The target was the UPF0738 protein D3H55_23215 from Bacillaceae, and the binder was a minibinder of 88 residues. All structures and all verdicts on binding reported here were computed, the latter from modelled interfaces; nothing was measured at the bench.

Target sequence: MRKKIHLTKPDLLEEKLVLHSSDEVTESNLKPAGQVLVDSDNFSFVYFAESEEDYVLIHIQEECWEALKSAFEQKLPVFAGLGEIQFELEGLHHELEFLIENIEGNSNYGEEMVKKVEAVFLEKA

Starting design: GNEELVVVETVTTTNERMKRLIIYGLYDAVEELEDKEYDSIILTAYKNLEDGENKYTVTFIDEDGNEYTVEANPGIFIRLYQYAKEQQ

Modelled complex:
Amino acid sequence: MRKKIHLTKPDLLEEKLVLHSSDEVTESNLKPAGQVLVDSDNFSFVYFAESEEDYVLIHIQEECWEALKSAFEQKLPVFAGLGEIQFELEGLHHELEFLIENIEGNSNYGEEMVKKVEAVFLEKA
Amino acid sequence: GNEELVVVETVTTTNERMKRLIIYGLYDAVEELEDKEYDSIILTAYKNLEDGENKYTVTFIDEDGNEYTVEANPGIFIRLYQYAKEQQ
């Protein structure tokens, strides 16, 4: 089956944000693929990484979103903390900026997803 | 009420990297779909004429011509559609 990684624990440091996962990571030499999807049913942003042979999907869970906003405002790099490996989520800010613009006020993404994104990233009540 | 669906947008891809991206992005959400090679993948957006809501499907066509269609999560579909269209 396909590998999933869930980032659930943000750690905002002075020079970076690290989003931690407790999932077991067996892949080595992970590289960014650069694509990000919106999972509107599970309220996550899904970042594509690739190993030598396959894609590895990194789910950025809702628990991380407030810290993500803070990191973007401070222009901090964002990393996935995968056990002993830290992996920079390159391009994430640009992709999220595009996604947030697409989601704002757009019922195609579902009302609950839109409300959650607007509340966190656009500070709407 | 019966659904009345009208196709609004469609894109077909045979590009190997795009097919793998779509498979990984969609099959993770469903997990019941077979992980195999497909000749082509069709992404289709519909509008439901009764309620005005959109519906999104992805159709996988294997080398024998068999079709397998799943309904896709809107957020996943919309971005995959955009990536596939940009690859054209």

In the starting model, the binder met the target mainly through two helices. On helix 1, Arg17 formed a salt bridge with the target's Glu50 and a hydrogen bond to its Tyr55, while Arg20 paired with Asp54 and bonded to the backbone of Glu53. Leu21 packed on the target's Gln35, Phe48 and Tyr55, and Tyr24 lay nearby against Arg2, Asp54, Tyr55 and Leu57. In the loop after this helix, Glu31 and Asp35 faced the target's Met1 and Arg2. Asn73, just before helix 2, hydrogen-bonded to the target's Asp39, Ser40 and Asp41. Along helix 2, Ile76 paired backbone to backbone with Val38, Ile78 packed on Tyr109, Arg79 formed a salt bridge with Glu95, and Tyr83 reached Gln35, Val36, Leu37 and Glu95. This design was the first baseline. Each trial altered two binder residues at once, and a variant replaced the baseline only when it was predicted to bind better.

In the first trial, it seemed that G25I and I78E, when placed in the baseline, were strongly unfavorable to predicted binding. Gly25, on helix 1, had only grazed the target's Leu37, Phe48 and Leu57, whereas Ile78, on helix 2, had packed on Tyr109. The variant's pose was too uncertain for its new contacts to be read. A likely reason was the charge that Glu78 brought to a site where a nonpolar side chain had met an aromatic ring. The baseline was kept.

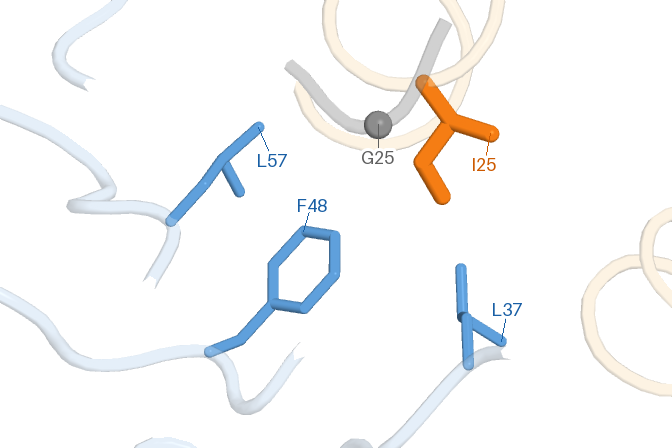
G25I with the old side chain in gray, the new one in orange and the target's Leu37, Phe48 and Leu57 in blue. Each close-up shows one of several predicted models, with close polar atoms joined by dashes; the discussion ignores those that don't recur across predictions.

In the second trial, introducing N73E and Q82E into the binder was predicted to lower its affinity for the target by a large margin. Asn73 had hydrogen-bonded to the target's Asp39, Ser40 and Asp41. Glu73 kept its bonds to Ser40 but placed a negative charge close to Asp39, and the resulting repulsion may have been costly. Glu82, on helix 2, still packed on Phe98 as Gln82 had. Elsewhere, Pro74 gained packing on Asn108 and Arg17 lost its hydrogen bond to Tyr55. The baseline was unchanged.

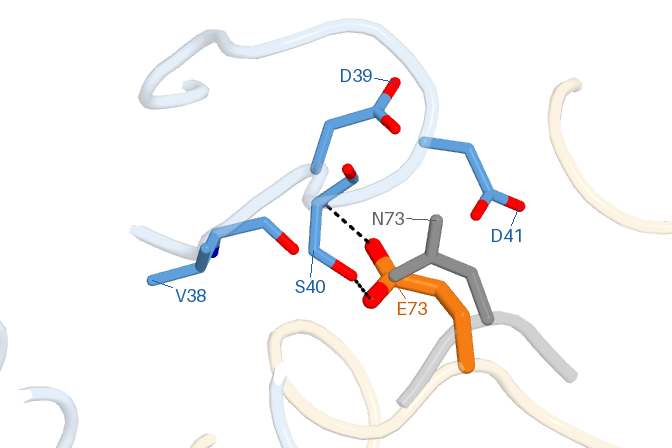
N73E beside the target's Val38, Asp39, Ser40 and Asp41.

The third trial combined Y24F on helix 1 with Y83A on helix 2. Effect on affinity: detrimental, and heavily so, by prediction. Tyr24 had packed on the target's Arg2, Asp54, Tyr55 and Leu57 and hydrogen-bonded to Asp54. Tyr83 had packed on Gln35 and Leu37 and bonded to Glu95 and to the backbone of Val36. No reliable pose emerged for the variant. Alanine was probably too small to cover what Tyr83 had covered, though the trial did not separate the two mutations. Neither was carried forward.

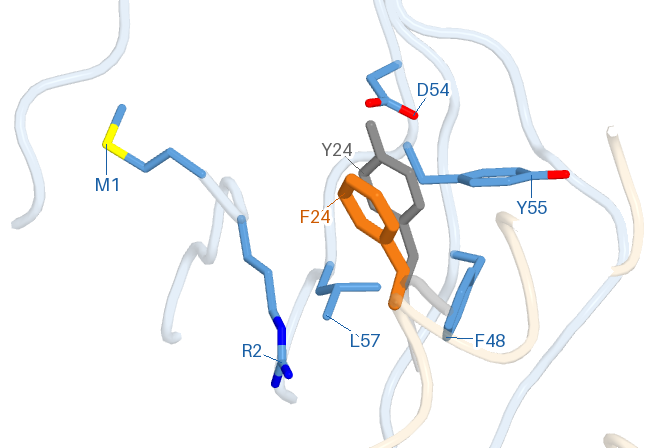
Y24F beside the target's Met1, Arg2, Phe48, Asp54, Tyr55 and Leu57.

In the fourth trial, with E31R and D35H, the affinity of the binder for the target was predicted to fall plainly. In the baseline, Glu31 had packed on the target's Met1, and Asp35 had formed a salt bridge with Arg2. Neither replacement held a steady contact. Arg17 exchanged its hydrogen bond to Tyr55 for one to the backbone of Ala33, Arg20 came to pack on Tyr55, and Asn73 lost a hydrogen bond to Ser40. The loss of acidic side chains near the basic Arg2 offered a plausible explanation. The baseline stood.

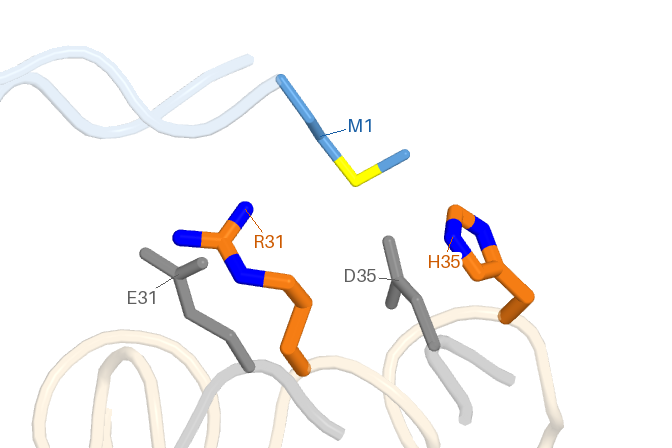
E31R and D35H near the target's Met1, with the old binder laid onto the new pose.

In the fifth trial, with L21R and P74E, binding was predicted to weaken greatly. Leu21, on helix 1, had packed on the target's Gln35, Phe48 and Tyr55; Pro74, at the start of helix 2, had made only marginal contact with Ser40 and Asn108. The variant could not be placed with confidence. Arginine probably suited the Leu21 site poorly because it brought a charge to a largely nonpolar contact with two aromatic rings. The baseline remained in use.

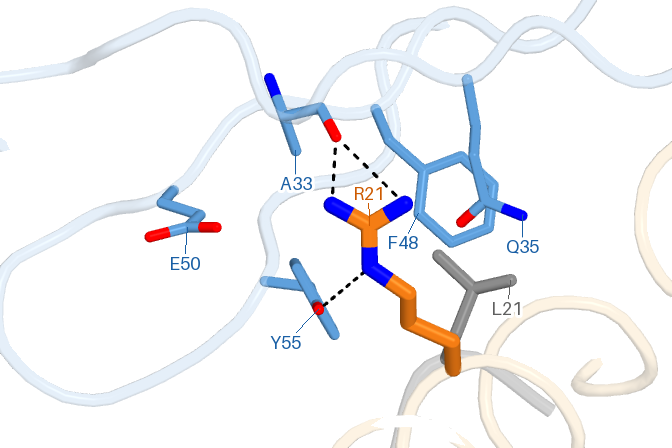
L21R beside the target's Ala33, Gln35, Phe48, Glu50 and Tyr55.

The sixth trial tested I23D and Y83V. If these were made in the baseline, binding to the target was predicted to go down by a large amount. Ile23, on helix 1, had only brushed the target's Arg2, while Tyr83 had combined packing on Gln35 and Leu37 with hydrogen bonds to Glu95 and the Val36 backbone. The new arrangement was not resolved reliably. Valine had neither the ring nor the hydroxyl group of tyrosine, which may have mattered, but the share of each mutation stayed unknown. The pair was set aside.

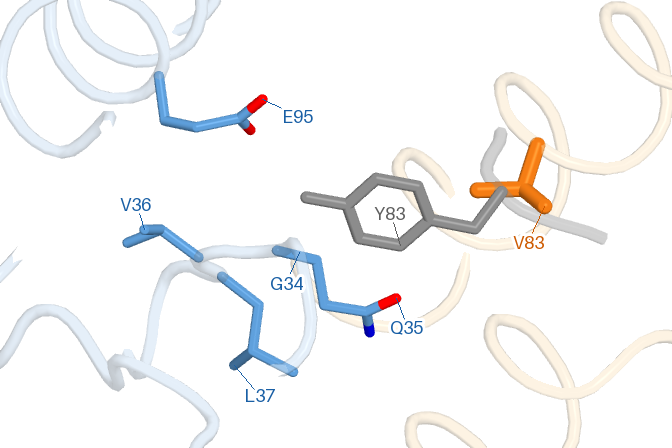
Y83V beside the target's Gly34, Gln35, Val36, Leu37 and Glu95.

In the seventh trial, it seemed that I76V and Y83M, when placed in the baseline, were highly unfavorable to predicted binding. Both positions lay on helix 2. Val76 kept the backbone pairing with the target's Val38 but lost the packing on Asp39. Met83 still packed on Gln35, yet gave up Leu37 and both hydrogen bonds. Arg17 also lost its salt bridge with Glu50. Methionine, being nonpolar, could not replace the polar contacts of Tyr83, which probably contributed. The baseline was retained.

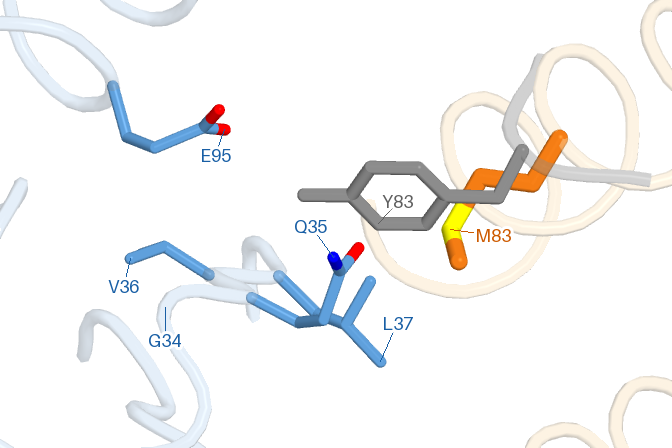
Y83M beside the target's Gly34, Gln35, Val36, Leu37 and Glu95.

In the eighth trial, introducing L21M and R79I into the binder was predicted to lower its affinity for the target plainly. Met21 packed on the target's Gln35 and Phe48 but not on Tyr55, which Leu21 had also touched. On helix 2, Arg79 had packed on Leu37, Phe98 and Leu99 and formed a salt bridge with Glu95; Ile79 kept only Leu37 and Leu99. The uncharged isoleucine left Glu95 without that partner, a probable cost. The earlier design continued as the baseline.

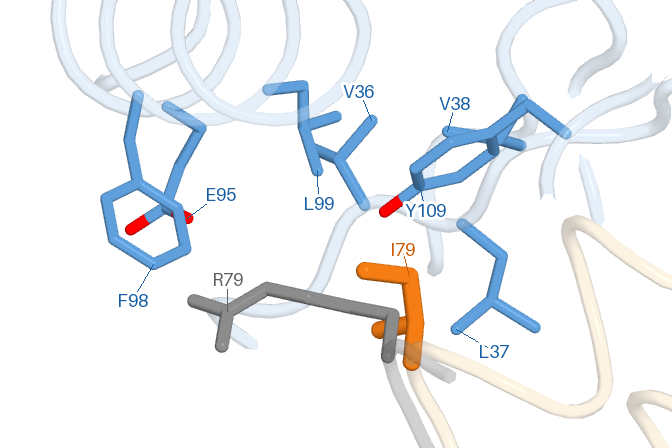
R79I beside the target's Val36, Leu37, Val38, Glu95, Phe98, Leu99 and Tyr109.

The ninth trial paired R17I with R79K. Effect on affinity: strongly detrimental, as predicted. Arg17, on helix 1, had bridged to the target's Glu50 and bonded to Tyr55, and Arg79 had bridged to Glu95 while packing on Leu37, Phe98 and Leu99. The variant's pose was not trustworthy. Isoleucine could not pair with Glu50, which may explain part of the loss; lysine kept the positive charge at position 79, so its share was less clear. Neither mutation entered the baseline.

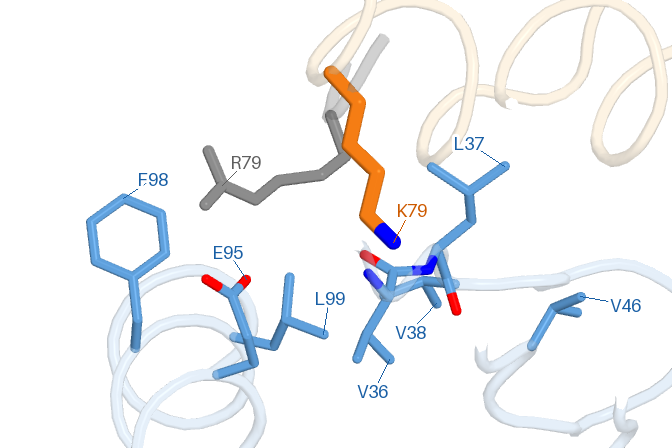
R79K near the target's Val36, Leu37, Val38, Val46, Glu95, Phe98 and Leu99, with the variant laid onto the earlier design's pose.

In the tenth trial, with L21D and Q82I, the affinity of the binder for the target was predicted to fall sharply. Leu21 had packed on the target's Gln35, Phe48 and Tyr55, and Gln82, on helix 2, on Phe98. The model gave no dependable position for the variant. Aspartate was small and charged, and so probably a poor substitute for leucine against Phe48 and Tyr55. The effect of Q82I could not be told apart. The baseline was not altered.

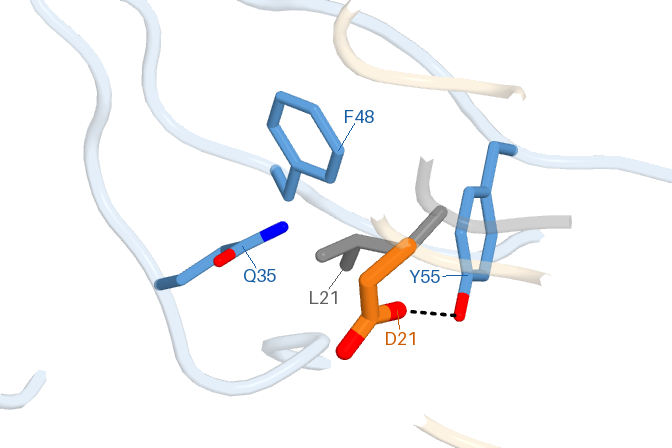
L21D beside the target's Gln35, Phe48 and Tyr55.

In the eleventh trial, with I78Y and Y83R, both on helix 2, binding was predicted to weaken severely. Ile78 had packed on the target's Tyr109, and Tyr83 had served both Gln35 and Leu37 by packing and Glu95 and the Val36 backbone by hydrogen bonding. The variant's contacts could not be established. Arginine might have been attracted to Glu95, but it lacked the aromatic ring of Tyr83, and this may have outweighed the charge. The baseline was left as it was.

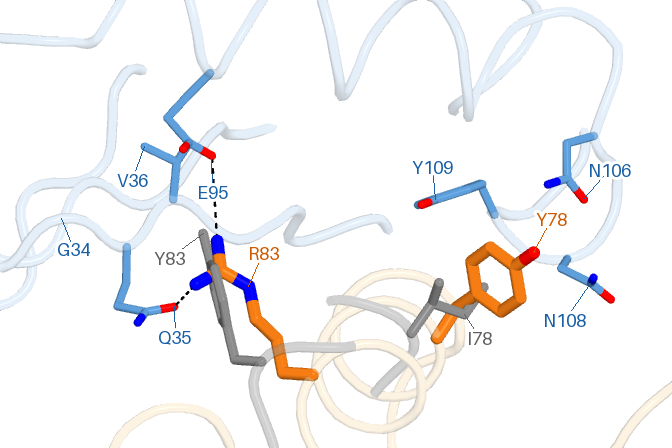
Y83R and I78Y beside the target's Gly34, Gln35, Val36, Glu95, Asn106, Asn108 and Tyr109.

The twelfth trial made N54H and I76H together. If these were introduced into the baseline, binding to the target was predicted to stay about where it was. On strand 3, Asn54 had hydrogen-bonded to the target's Asn108, and His54 found no steady partner. His76 only skimmed Leu37, Val38 and Asp39, without the backbone pairing of Ile76. Asn73 lost a hydrogen bond to Ser40 and Tyr83 its packing on Leu37, while Arg20 gained packing on Tyr55 and Pro74 on Asn108. These gains may have offset the losses, but the contacts did not settle the matter. The mutations were not carried forward.

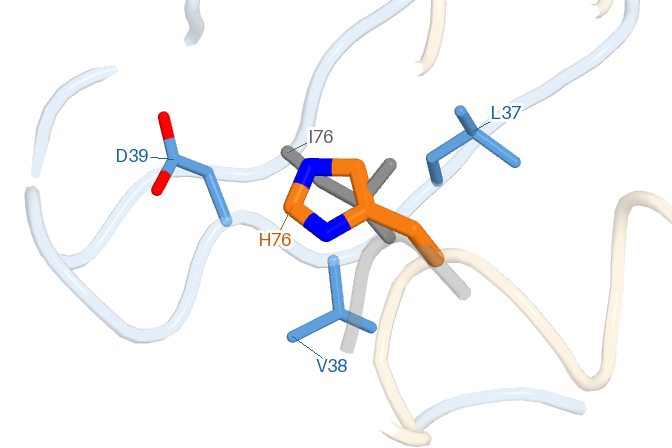
I76H beside the target's Leu37, Val38 and Asp39.

In the thirteenth trial, it seemed that Y24F and E31Q, when placed in the baseline, were nearly inconsequential for predicted binding. Phe24 still packed on the target's Arg2, Asp54 and Tyr55, though it lost Leu57 and the hydrogen bond to Asp54. Gln31 brushed Arg2 where Glu31 had packed on Met1. The aromatic ring at position 24 probably supplied much of what the site needed, since its hydroxyl group could be lost here at little predicted cost. With no gain to adopt, the baseline was kept.

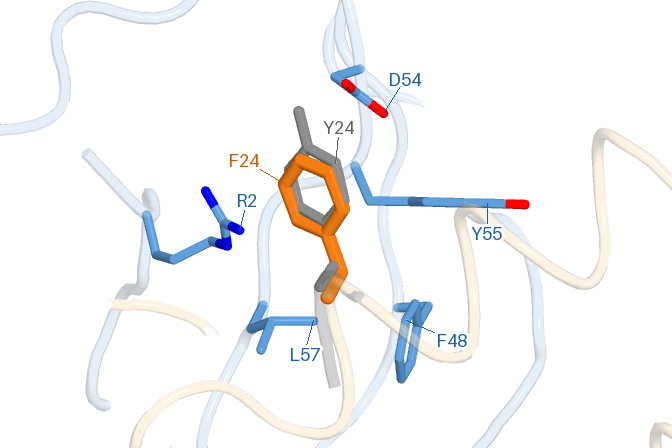
Y24F beside the target's Arg2, Phe48, Asp54, Tyr55 and Leu57.

In the fourteenth trial, introducing R17P and Y24D into the binder was predicted to lower its affinity for the target by a wide margin. The two helix 1 residues had supplied the salt bridge with the target's Glu50 and the packing around Tyr55. The variant settled into no convincing pose. Asp24 had no ring and would have brought a negative charge towards Asp54, and Pro17 had no charge to offer Glu50; either could have contributed. The baseline did not change.

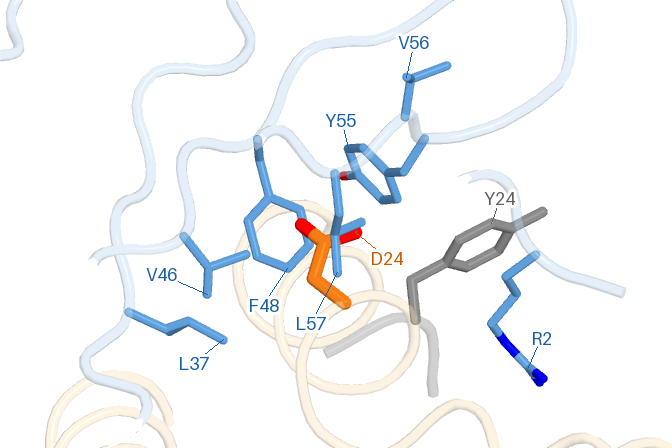
Y24D near the target's Arg2, Leu37, Val46, Phe48, Tyr55, Val56 and Leu57, with the variant laid onto the earlier design's pose.

The fifteenth trial joined L21F to Y24H on helix 1. Effect on affinity: plainly detrimental, by prediction. Phe21 kept the contacts of Leu21 with the target's Gln35, Phe48 and Tyr55 and added Leu37. His24, however, packed only on Phe48 and Asp54, losing Arg2, Tyr55, Leu57 and the hydrogen bond to Asp54. Asn73 also lost a hydrogen bond to Ser40. The smaller, more polar ring of histidine was probably a weaker match for the Tyr24 site. The baseline was preserved.

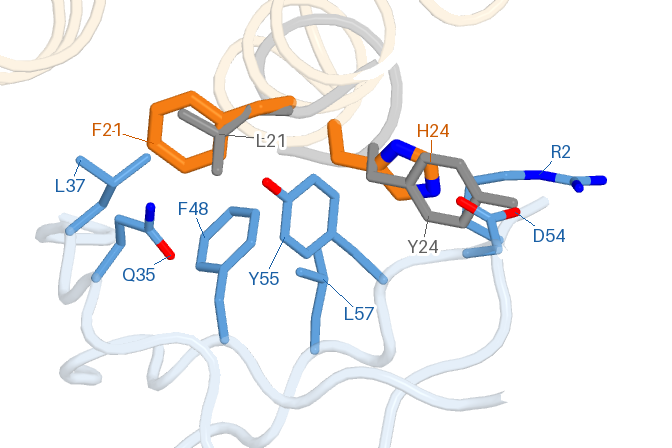
Y24H and L21F beside the target's Arg2, Gln35, Leu37, Phe48, Asp54, Tyr55 and Leu57.

In the sixteenth trial, with R79A and Y83E, the affinity of the binder for the target was predicted to fall steeply. Arg79 and Tyr83, both on helix 2, had each contacted the target's Glu95, the first by a salt bridge and the second by a hydrogen bond. The variant had no reliable pose. Its two changes removed a positive charge and added a negative one near Glu95, so repulsion was a reasonable inference. The baseline was maintained.

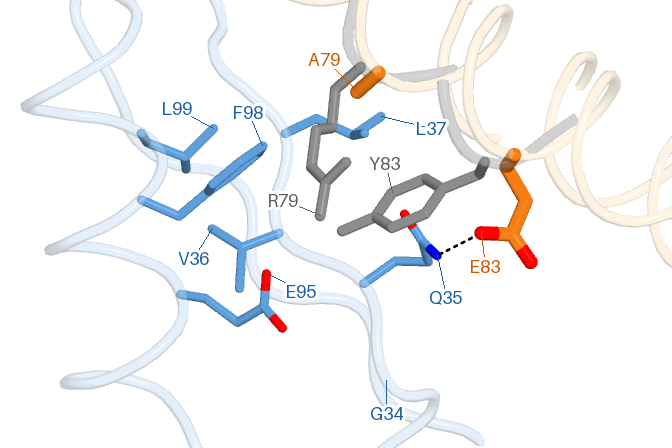
R79A and Y83E beside the target's Gly34, Gln35, Val36, Leu37, Glu95, Phe98 and Leu99.

In the seventeenth trial, with N15D and R20K, binding was predicted to improve plainly. Residue 15, in the loop before helix 1, made no steady contact either before or after. Lys20 kept the hydrogen bond to the backbone of the target's Glu53 and packed on Tyr55, but lost the salt bridge with Asp54; Arg17 lost its hydrogen bond to Tyr55. The contacts therefore did not clearly account for the gain, nor did the trial assign it to one mutation. Both were carried forward, and the new baseline contained Asp15 and Lys20.

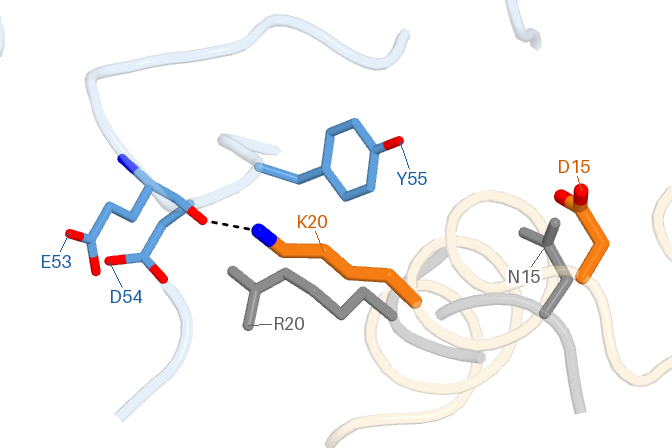
R20K and N15D near the target's Glu53, Asp54 and Tyr55.

The eighteenth trial placed L21G and Y27H in this new baseline. If these were made, binding to the target was predicted to go down by a large amount. Gly21 merely grazed the target's Phe48. Tyr27, further along helix 1, had packed on Met1 and Arg2, whereas His27 only brushed Asp41. Lys20 lost its bond to the Glu53 backbone, Arg79 its packing on Phe98 and Leu80 its packing on Leu37, against one new hydrogen bond from Tyr56 to Asn108. Glycine, without a side chain, probably left the Leu21 site unfilled. The baseline with Asp15 and Lys20 was kept.

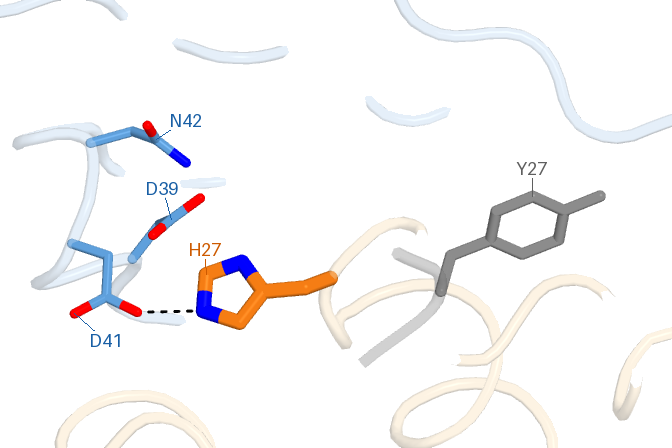
Y27H near the target's Asp39, Asp41 and Asn42, with the old binder laid onto the new pose.

In the nineteenth trial, it seemed that L21M and D39K, when placed in the baseline, were plainly favorable to predicted binding. Met21 packed on the target's Gln35, Phe48 and Tyr55, just as Leu21 had. The binder's residue 39, on strand 2, touched nothing steadily as either aspartate or lysine. Methionine was evidently an acceptable nonpolar filling for the site, but the contacts did not explain the improvement. Both mutations were adopted.

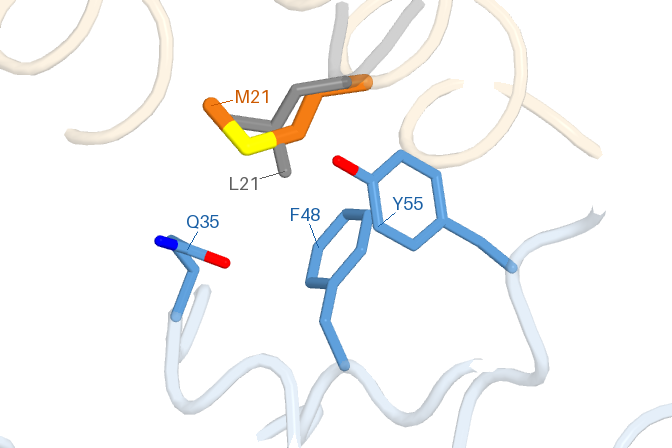
L21M beside the target's Gln35, Phe48 and Tyr55.

The design from the nineteenth trial was the overall best, and was predicted to bind far better than the starting design. It carried N15D, R20K, L21M and D39K.

Final design: GNEELVVVETVTTTDERMKKMIIYGLYDAVEELEDKEYKSIILTAYKNLEDGENKYTVTFIDEDGNEYTVEANPGIFIRLYQYAKEQQ

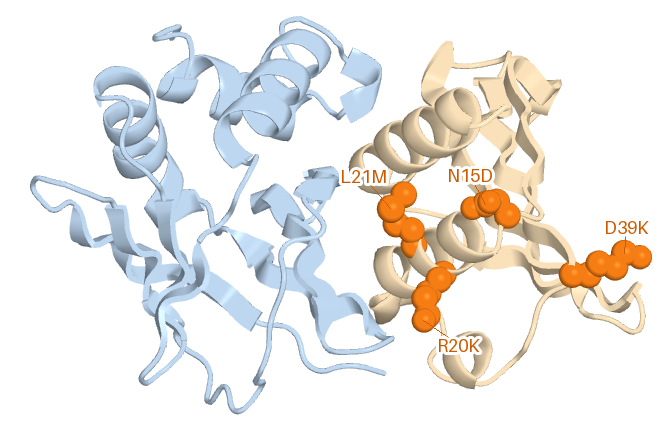
The whole final complex, with the target in pale blue, the binder in pale orange and the side chains that differ from the start shown as orange spheres.

Taken together, the predictions favored a binder that matched a mixed surface on this target. At position 21, the site around the target's Gln35, Phe48 and Tyr55 called for a nonpolar side chain: leucine and methionine both served, while every trial with arginine, aspartate or glycine there fared far worse. Phenylalanine also packed well, but was tested only beside Y24H. Position 24 favored an aromatic ring. Phenylalanine was tolerated in one pairing, whereas histidine and aspartate appeared only in weaker variants.

On helix 2, Tyr83 was best left alone. Alanine, valine, methionine, arginine and glutamate all accompanied large predicted losses, although always with a second mutation. Arg79, which faced the target's Glu95, likewise had no successful replacement, and neither did Arg17, which faced Glu50; a positive charge able to reach these acidic residues seemed the sensible choice. At position 20, lysine was compatible with improvement. Ile78 was best kept nonpolar against Tyr109, while position 76 gave a less certain lesson, since histidine there came with little predicted change.

Near the target's Asp39 and Asp41, a neutral hydrogen-bonding residue such as Asn73 was favored over an acidic one. Acidic residues instead suited the neighborhood of the basic Arg2 and Lys4, where the final model paired Asp28 with Lys4. The main things to avoid were charges or empty space against Phe48 and Tyr55, and added negative charge near Glu95 or Asp39. The benefits that came with N15D and D39K remained unexplained by contacts, and whether any of these designs truly binds remained unknown.